The target is a bacterial NADPH-dependent FMN reductase-like domain-containing protein.

Target sequence: MKTVVIKEVQGRKVEAAYTLDFTERKVKGCIGCWTCWWTTPGRCAFKDLEDFYHEYITADKAIYFSKVSKGFVSSNLKTLFDRMLPLYLPYISYDTGESMHVKRYERYPDIEFYYESEFEDEDSRKIFVDYINRVFYQFHNKNVTVKPIEEFVSEGGC

Starting minibinder: NRADFERIKRILERIQELDQQGAPAAEVRPLAYELERVMFRFFMDGSGSAADIRTALDIHEQAARIFPRLGVLLTDQ

Folding the sequences together gives this model.
């Protein structure tokens, strides 16, 4: 099983083929240039995520350790979601009754998403969880688990 | 646009031939890039029928199953 990790928090050491660590690096925002659709299909003009795209699309599972910023997705994670376009075709499908990205690849990794539980109330948490599930549904990740970060269990003892 | 649609079909046929021959990734990768560009142009033109659009997406899906078998990923340099 090939696992990639996307983390926004300190500590959480997990054996993975690749780790995208936002505590150590920044990622450029998408500028809407169409390079990943036309000039070099499947590859972004910015090279800061080049290894990530390769490792992610060949992974069986992606594990996220996410911060919650005032009840919302962090700017880093929002930027990453915007930067996922090279992995999809430049079209929208409504076959499900909702806006869906059209797949560029046959399959996408399963998702384990762990979030810091820093919400004002339960309704805010439910709205956040629904948003995360919807994002991955629209990105065609088949098996998506969204849980508080405290529920994560690893060999590394976090 | 019609020319792009016919080109899409011919690209799949060539990819399938190379698959049967066990061709190296270097021979297939240019066709993979051409397929993506021609499909993008075909869809941006906006003149394709719903049936033609569905056929083009089916063609892409068939190609997408072949590419990994031949060692071709668009994330590769």
């Amino acid at each position: 099983m090939k696992t990639v990790v996307i983390k926004e928090v300190q500590g959480r050491k997990v054996e993975a083929a690749y780790t995208l660590d936002f505590t150590e690096r920044k990622v450029k925002g998408c500028i809407g240039c169409w390079t990943c659709w036309w000039t070099t299909p499947g590859r972004c003009a910015f090279k800061d995520l080049e290894d990530f795209y390769h490792e992610y699309i060949t992974a069986d599972k992606a594990i996220y350790f996410s911060k919650v910023s005032k009840g919302f997705v962090s700017s880093n994670l929002k930027t990453l979601f915007d930067r996922m376009l090279p992995l999809y075709l430049p079209y929208i499908s409504y076959d499900t009754g909702e806006s869906m990205h059209v797949k560029r690849y046959e399959r996408y990794p399963d998702i384990e998403f762990y979030y810091e539980s820093e919400f004002e109330d339960e309704d805010s948490r439910k709205i956040f969880v629904d948003y995360i599930n919807r994002v991955f549904y629209q990105f065609h990740n088949k098996n998506v688990t969204v849980k508080p970060i405290e529920e994560f269990v690893s060999e590394g003892g976090c | 646009n019609r020319a792009d649609f016919e080109r899409i079909k011919r690209i799949l046929e060539r990819i399938q031939e190379l698959d049967q021959q066990g061709a190296p990734a270097a021979e297939v990768r240019p066709l993979a890039y051409e397929l993506e560009r021609v499909m993008f142009r075909f869809f941006m033109d906006g003149s394709g029928s719903a049936a033609d659009i569905r056929t083009a997406l089916d063609i892409h899906e068939q190609a997408a199953r072949i590419f990994p078998r031949l060692g071709v990923l668009l994330t590769d340099q």

All structures and binding effects here are computed by a model rather than measured.

Problem: What does Pro68→His/Leu74→Pro/Thr75→Asn do to the starting binder?

Solution: It is predicted to weaken binding. The mutations fall in helix 3 and the tail loop after it. Neither version can be placed reliably on the target, so contacts offer no explanation. The start remains the working design.

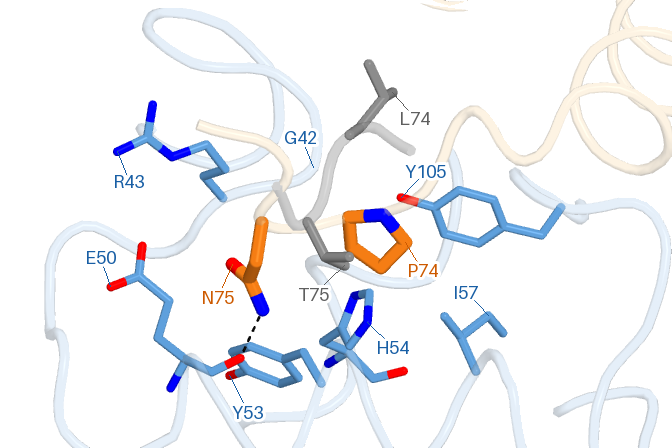
Thr75→Asn and Leu74→Pro near target Tyr53, His54 and Tyr105, with old side chains gray, new ones orange and target residues blue. Only one of the repeated predictions is pictured each time, with dashes for its possible hydrogen bonds; the text goes by what most predictions agree on, which may be fewer bonds.

Problem: How does the binder fare with Glu36→Lys/Phe40→Leu/Leu73→Ala?

Solution: Predicted binding weakens, and the mutations are dropped. They reverse a charge and remove an aromatic ring in helix 2 while trimming a tail side chain. The binding mode stays uncertain, and none can be blamed individually.

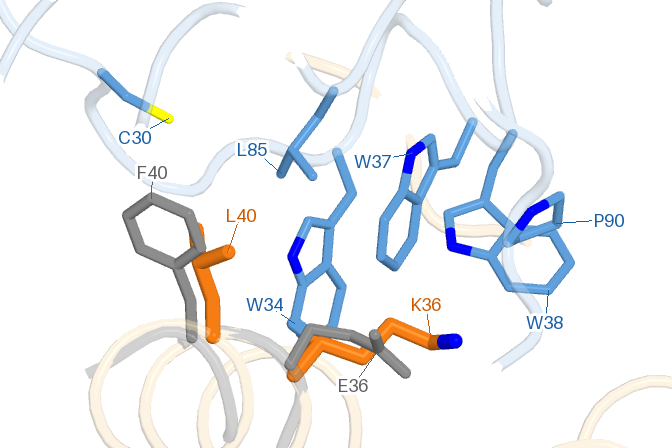
Phe40→Leu and Glu36→Lys near target Trp34, Trp37 and Trp38, with the old binder overlaid on the new pose.

Problem: What about Phe40→His/Phe43→Tyr/Leu73→Glu?

Solution: This step is also predicted to weaken binding and is set aside. Three hydrophobic binder residues become more polar, which might cost useful packing, but there is no dependable complex in which to check.

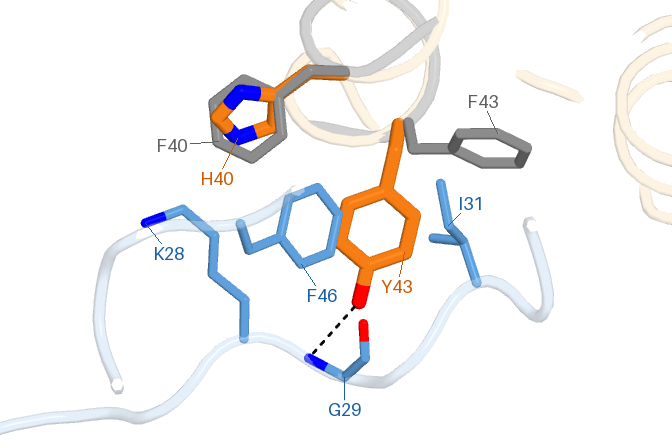
Phe40→His and Phe43→Tyr near target Lys28, Ile31 and Phe46, with the old binder overlaid on the new pose.

Problem: What happens with Arg37→Ala alone, in binder helix 2?

Solution: The model predicts weaker binding, so arginine stays. Alanine gives up both length and positive charge, and with the binder's placement unresolved, either could matter.

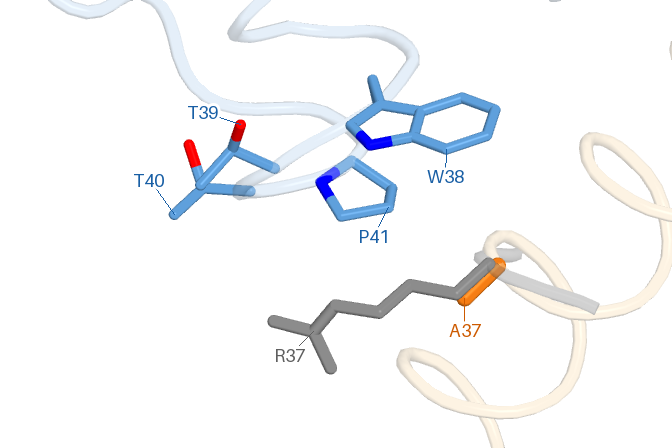
Arg37→Ala beside target Trp38, Thr39 and Pro41.

Problem: What does Ile53→Arg do in binder helix 3?

Solution: It is predicted to strengthen binding and joins the working design. The binder now adopts a well-defined position, yet its Arg53 makes no consistent contact with the target. A charged side chain may suit an exposed site better than isoleucine, but direct contacts do not explain the gain.

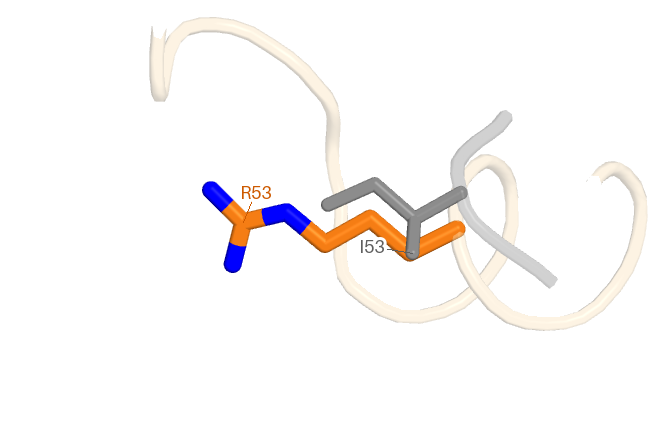
Ile53→Arg, with no target residue near enough to draw.

Problem: How does the new working design respond to Met44→Trp/Thr75→His?

Solution: Predicted binding weakens sharply, and the pair is discarded. Beforehand, binder Met44 in helix 2 only grazes target Trp34, while binder Thr75 rests against target Tyr53 and His54. Afterward, no reliable binding mode remains. Either new ring could be too bulky for its site.

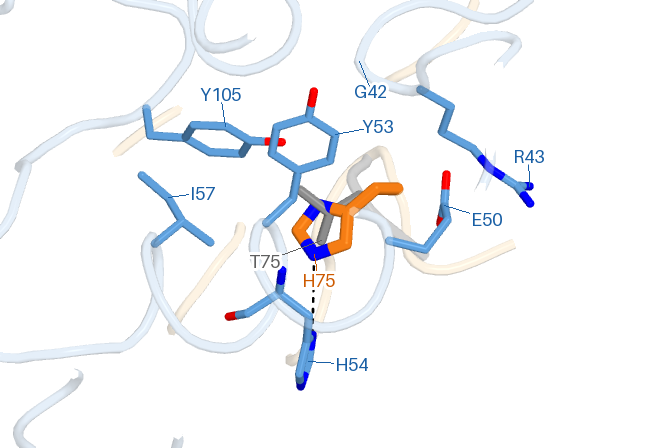
Thr75→His among target Arg43, Tyr53, His54 and Tyr105.

Problem: What comes of Tyr33→Arg/Pro68→Arg/Thr75→Leu?

Solution: Predicted binding is essentially unchanged, so the working design stands. Binder Arg68 forms a salt bridge with target Glu106, where proline had no lasting contact, but also approaches the positive target Arg107. In helix 2, binder position 33 trades packing on target Thr40 and Pro41, plus a hydrogen bond to target Arg43, for a like charge beside that arginine. Binder Leu75 retains threonine's packing partners. Gains and losses plausibly cancel.

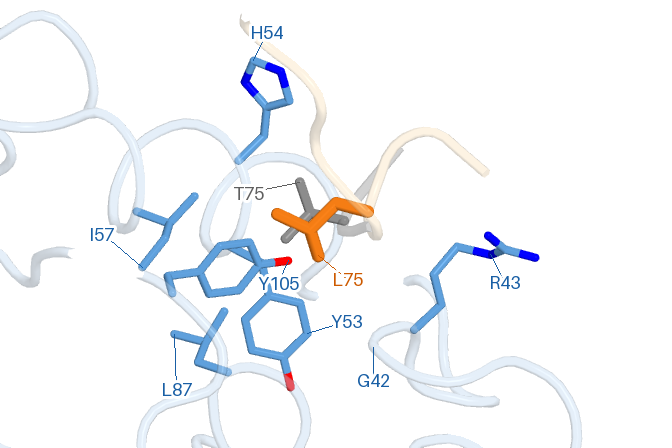
Thr75→Leu near target Tyr53, His54 and Ile57.

Problem: And if Thr75→Leu comes with a different partner, as Met39→Arg/Thr75→Leu?

Solution: This pair is predicted to weaken binding greatly and is rejected. Binder Met39, in helix 2, hydrogen-bonds through its backbone to target Tyr91, whereas the variant has no trustworthy placement. Since Leu75 was tolerated in the previous combination, suspicion falls on the new charge at 39, though it is not tested alone.

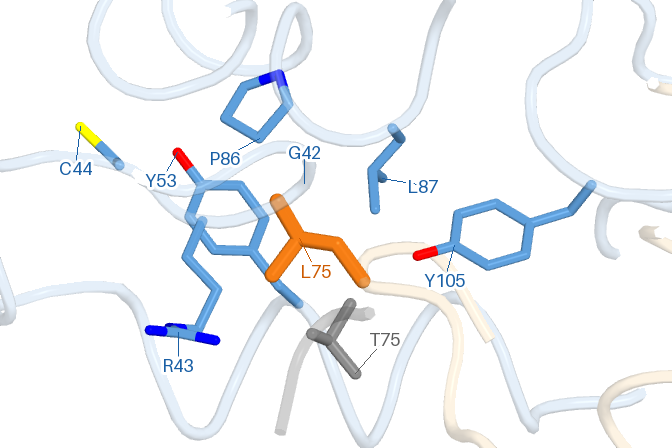
Thr75→Leu near target Tyr53, Leu87 and Tyr105, with the variant overlaid on the earlier pose.

Problem: What is the effect of Arg37→Lys/Arg65→Ala?

Solution: Computed binding stays about level, and both arginines are retained. Binder Lys37 still lies against target Trp38 and Pro41, though it loses arginine's hydrogen bonds to the backbone of target Trp38 and Thr39. In helix 3, binder Ala65 merely brushes target Glu106, against which arginine packed. Those lost interactions appear dispensable here.

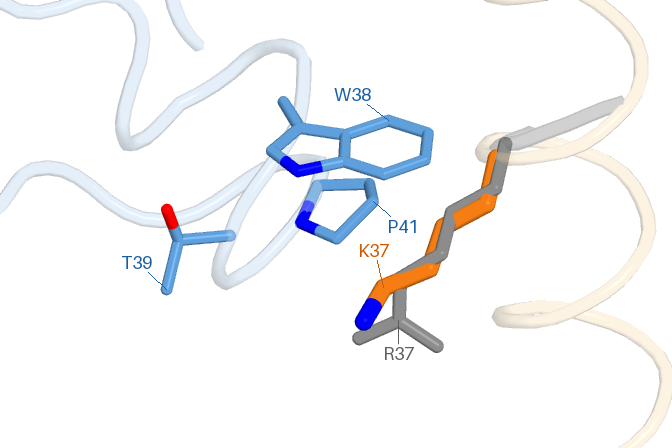
Arg37→Lys beside target Trp38, Thr39 and Pro41.

Problem: Where does Ala64→Leu/Leu74→Glu take the design?

Solution: Toward much weaker predicted binding, so neither is kept. Binder Ala64, in helix 3, lightly touches target Arg104 and Glu106, and binder Leu74 skims the target loops around Pro41 and Tyr105. The variant's placement becomes uncertain. Leucine may crowd the helix, or glutamate may be poorly solvated between those loops.

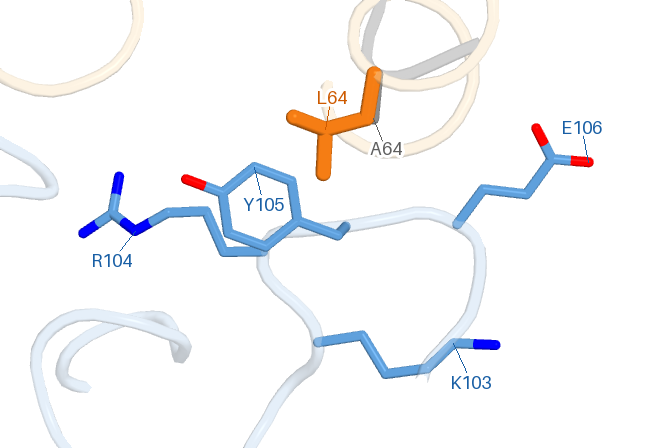
Ala64→Leu near target Arg104, Tyr105 and Glu106, with the variant overlaid on the earlier pose.

Problem: How does Arg37→Val compare with the working design?

Solution: Valine is predicted to weaken binding and is dropped. Arginine's contacts with target Trp38, Thr39 and Pro41 give way to an unresolved complex. With alanine also unfavorable and lysine tolerated, binder position 37 seems to need a long, positive side chain, whose aliphatic stem can lie along tryptophan and proline rings.

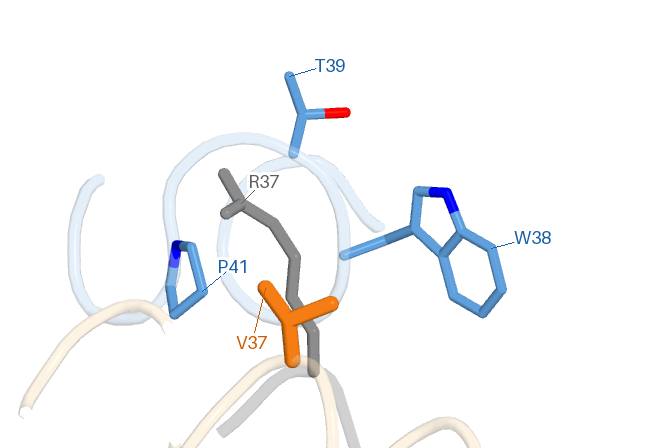
Arg37→Val beside target Trp38, Thr39 and Pro41.

Problem: What does Leu74→Gln do by itself in the binder's tail?

Solution: Weaker binding is predicted, so leucine stays. Its contacts around target Pro41 and Tyr105 are light, yet a polar residue of similar size leaves the binder without a settled position. Together with the proline and glutamate variants, this suggests a preference for a hydrophobic side chain that leaves the backbone flexible.

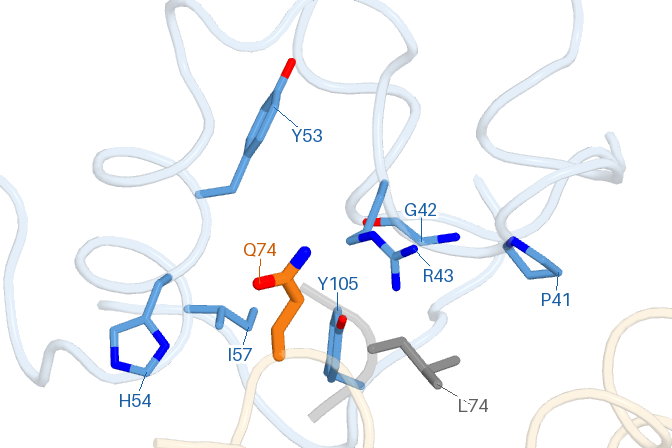
Leu74→Gln near target Pro41, Arg43 and Tyr105, with the variant overlaid on the earlier pose.

Problem: What follows from Phe43→Tyr/Met44→Arg/Leu73→Tyr?

Solution: The step is predicted to strengthen binding, and all three enter the working design. Binder Tyr73 packs against target His54, Ile57, Thr58 and Tyr105, a patch leucine hardly reached. Nearby, the binder's Leu74 backbone gains a hydrogen bond to target Tyr105, and its Thr75 gains one to target His54. Binder positions 43 and 44 keep their contacts with target Tyr91 and Trp34, respectively. A better-seated tail is a plausible cause, although no mutation is isolated.

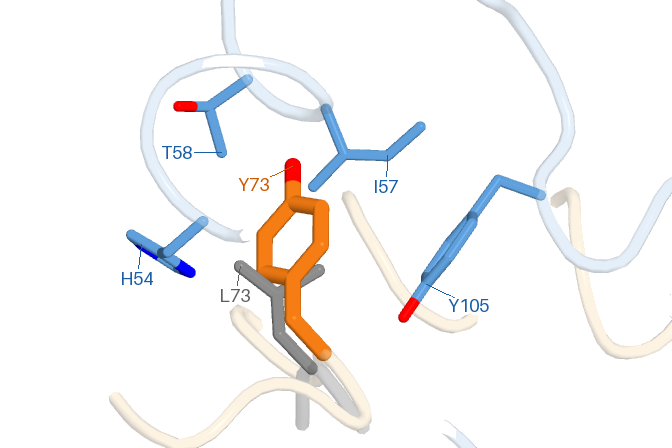
Leu73→Tyr with target His54, Ile57, Thr58 and Tyr105.

Problem: How does Arg44→Pro/Arg65→Gln/Thr75→Ser play out?

Solution: Predicted binding falls steeply, and the step is discarded. Binder Ser75 lacks threonine's methyl group and loses both the close packing on target Tyr53 and His54 and the hydrogen bond to His54. Binder Pro44 meets target Trp38 but may strain helix 2, while binder Gln65 still rests on target Glu106. Serine and proline are the likelier culprits.

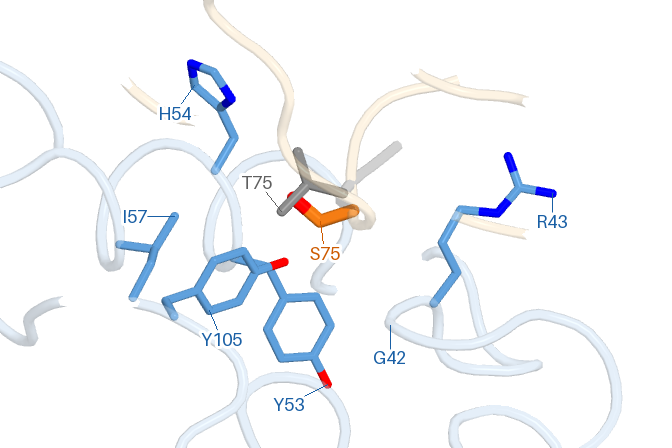
Thr75→Ser near target Tyr53, His54 and Tyr105.

Problem: What does the model make of Arg65→Lys?

Solution: It predicts no appreciable change in binding, and arginine is retained. Both binder side chains are long and positive, and both lie against target Glu106, which probably makes them interchangeable.

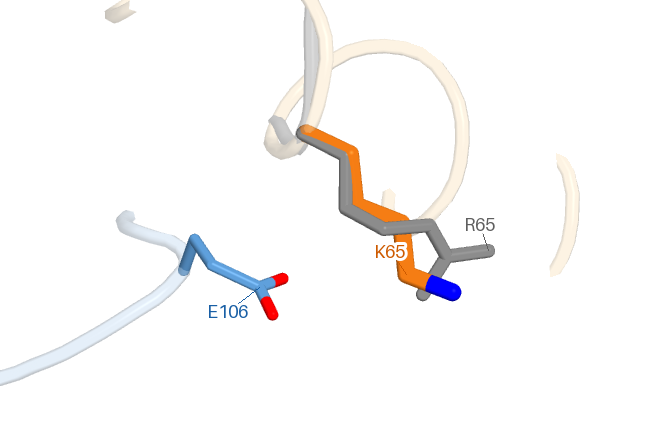
Arg65→Lys beside target Glu106.

Problem: What happens with Tyr33→Arg/Leu57→Ile/Pro68→Arg?

Solution: Together they are predicted to strengthen binding and are carried forward. In helix 3, binder Ile57 keeps leucine's contact with target Tyr91 and adds target Val102. Binder Arg68 again pairs with target Glu106, while binder Arg33 gives up tyrosine's packing on target Arg43. Both arginines appeared in an earlier neutral step, hinting that isoleucine's branching fits this hydrophobic patch better, but the surrounding sequence differs too.

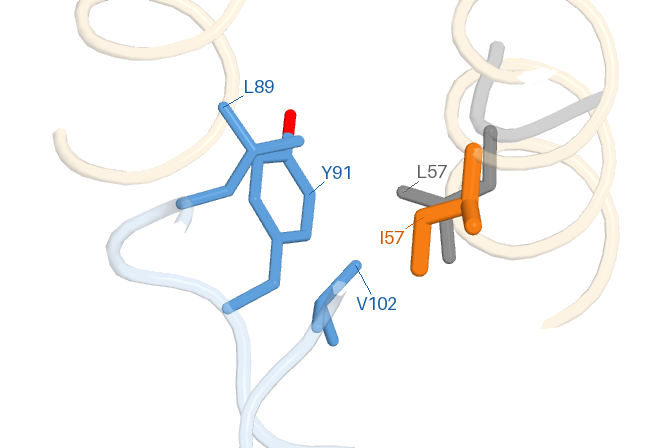
Leu57→Ile with target Leu89, Tyr91 and Val102.

Problem: How does the binder respond to Ile15→Leu/Phe67→Tyr?

Solution: Predicted binding strengthens, and both are kept. Binder position 15, in helix 1, has no persistent target contact either way, and binder Tyr67, in helix 3, now just reaches target Arg104. Elsewhere, binder Arg54 gains a salt bridge with target Asp95, and binder Asp76 swaps its salt bridge with target Arg43 for a hydrogen bond to target His54. The benefit may therefore be indirect, through a small shift across the interface.

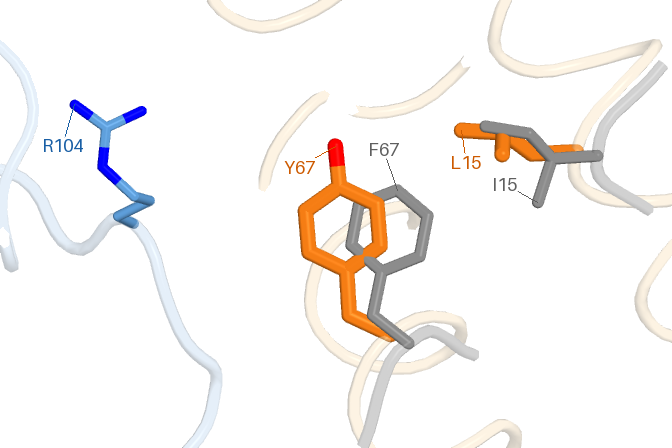
Phe67→Tyr and Ile15→Leu, with target Arg104 drawn.

This working design is the best overall, predicted to bind far more strongly than the start and with a confidently modelled interface. It carries Ile15→Leu/Tyr33→Arg/Phe43→Tyr/Met44→Arg/Ile53→Arg/Leu57→Ile/Phe67→Tyr/Pro68→Arg/Leu73→Tyr.

Final sequence: NRADFERIKRILERLQELDQQGAPAAEVRPLARELERVMFRFYRDGSGSAADRRTAIDIHEQAARIYRRLGVYLTDQ

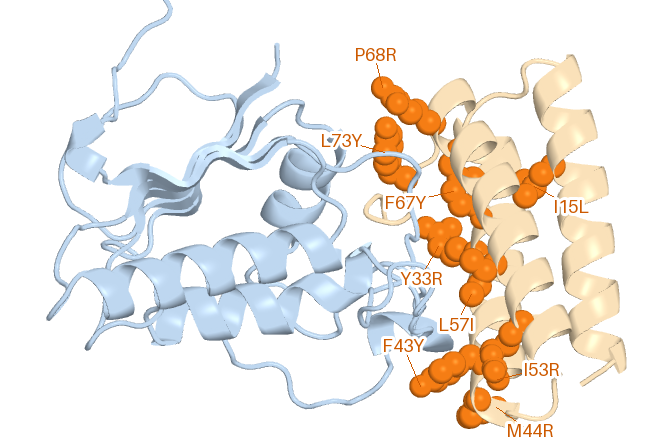
The final complex, with the target pale blue, the binder pale orange and side chains that differ from the start as orange spheres.

The predictions favor a binder that covers the target's aromatic residues with two helices and a tail. In helix 2, they favor a long, positive residue at binder position 37, lying on target Trp38 and Pro41. Binder Phe40 sits among target Trp34, Trp37 and Trp38, binder Met39 and Tyr43 hold target Tyr91 through packing and backbone hydrogen bonds, and binder Glu36 pairs with target Arg104.

In helix 3, the favored binder has a branched hydrophobic residue at 57 against target Tyr91 and Val102, and a small alanine at 64. Its arginines at 54 and 68 meet target Asp95 and Glu106, while its position 65 seems more forgiving. The binder's tail does best with an aromatic residue at 73, leucine at 74 and threonine at 75, together spanning target Pro41, Tyr105 and the helix from Tyr53 to Thr58.

The clearest things to avoid in the binder are short side chains at 37 and a polar one at 74. Charge at 39, loss of phenylalanine at 40, tryptophan or proline at 44, bulk at 64, and serine, asparagine or histidine at 75 also accompany weaker predicted binding, though each is seen only alongside other mutations.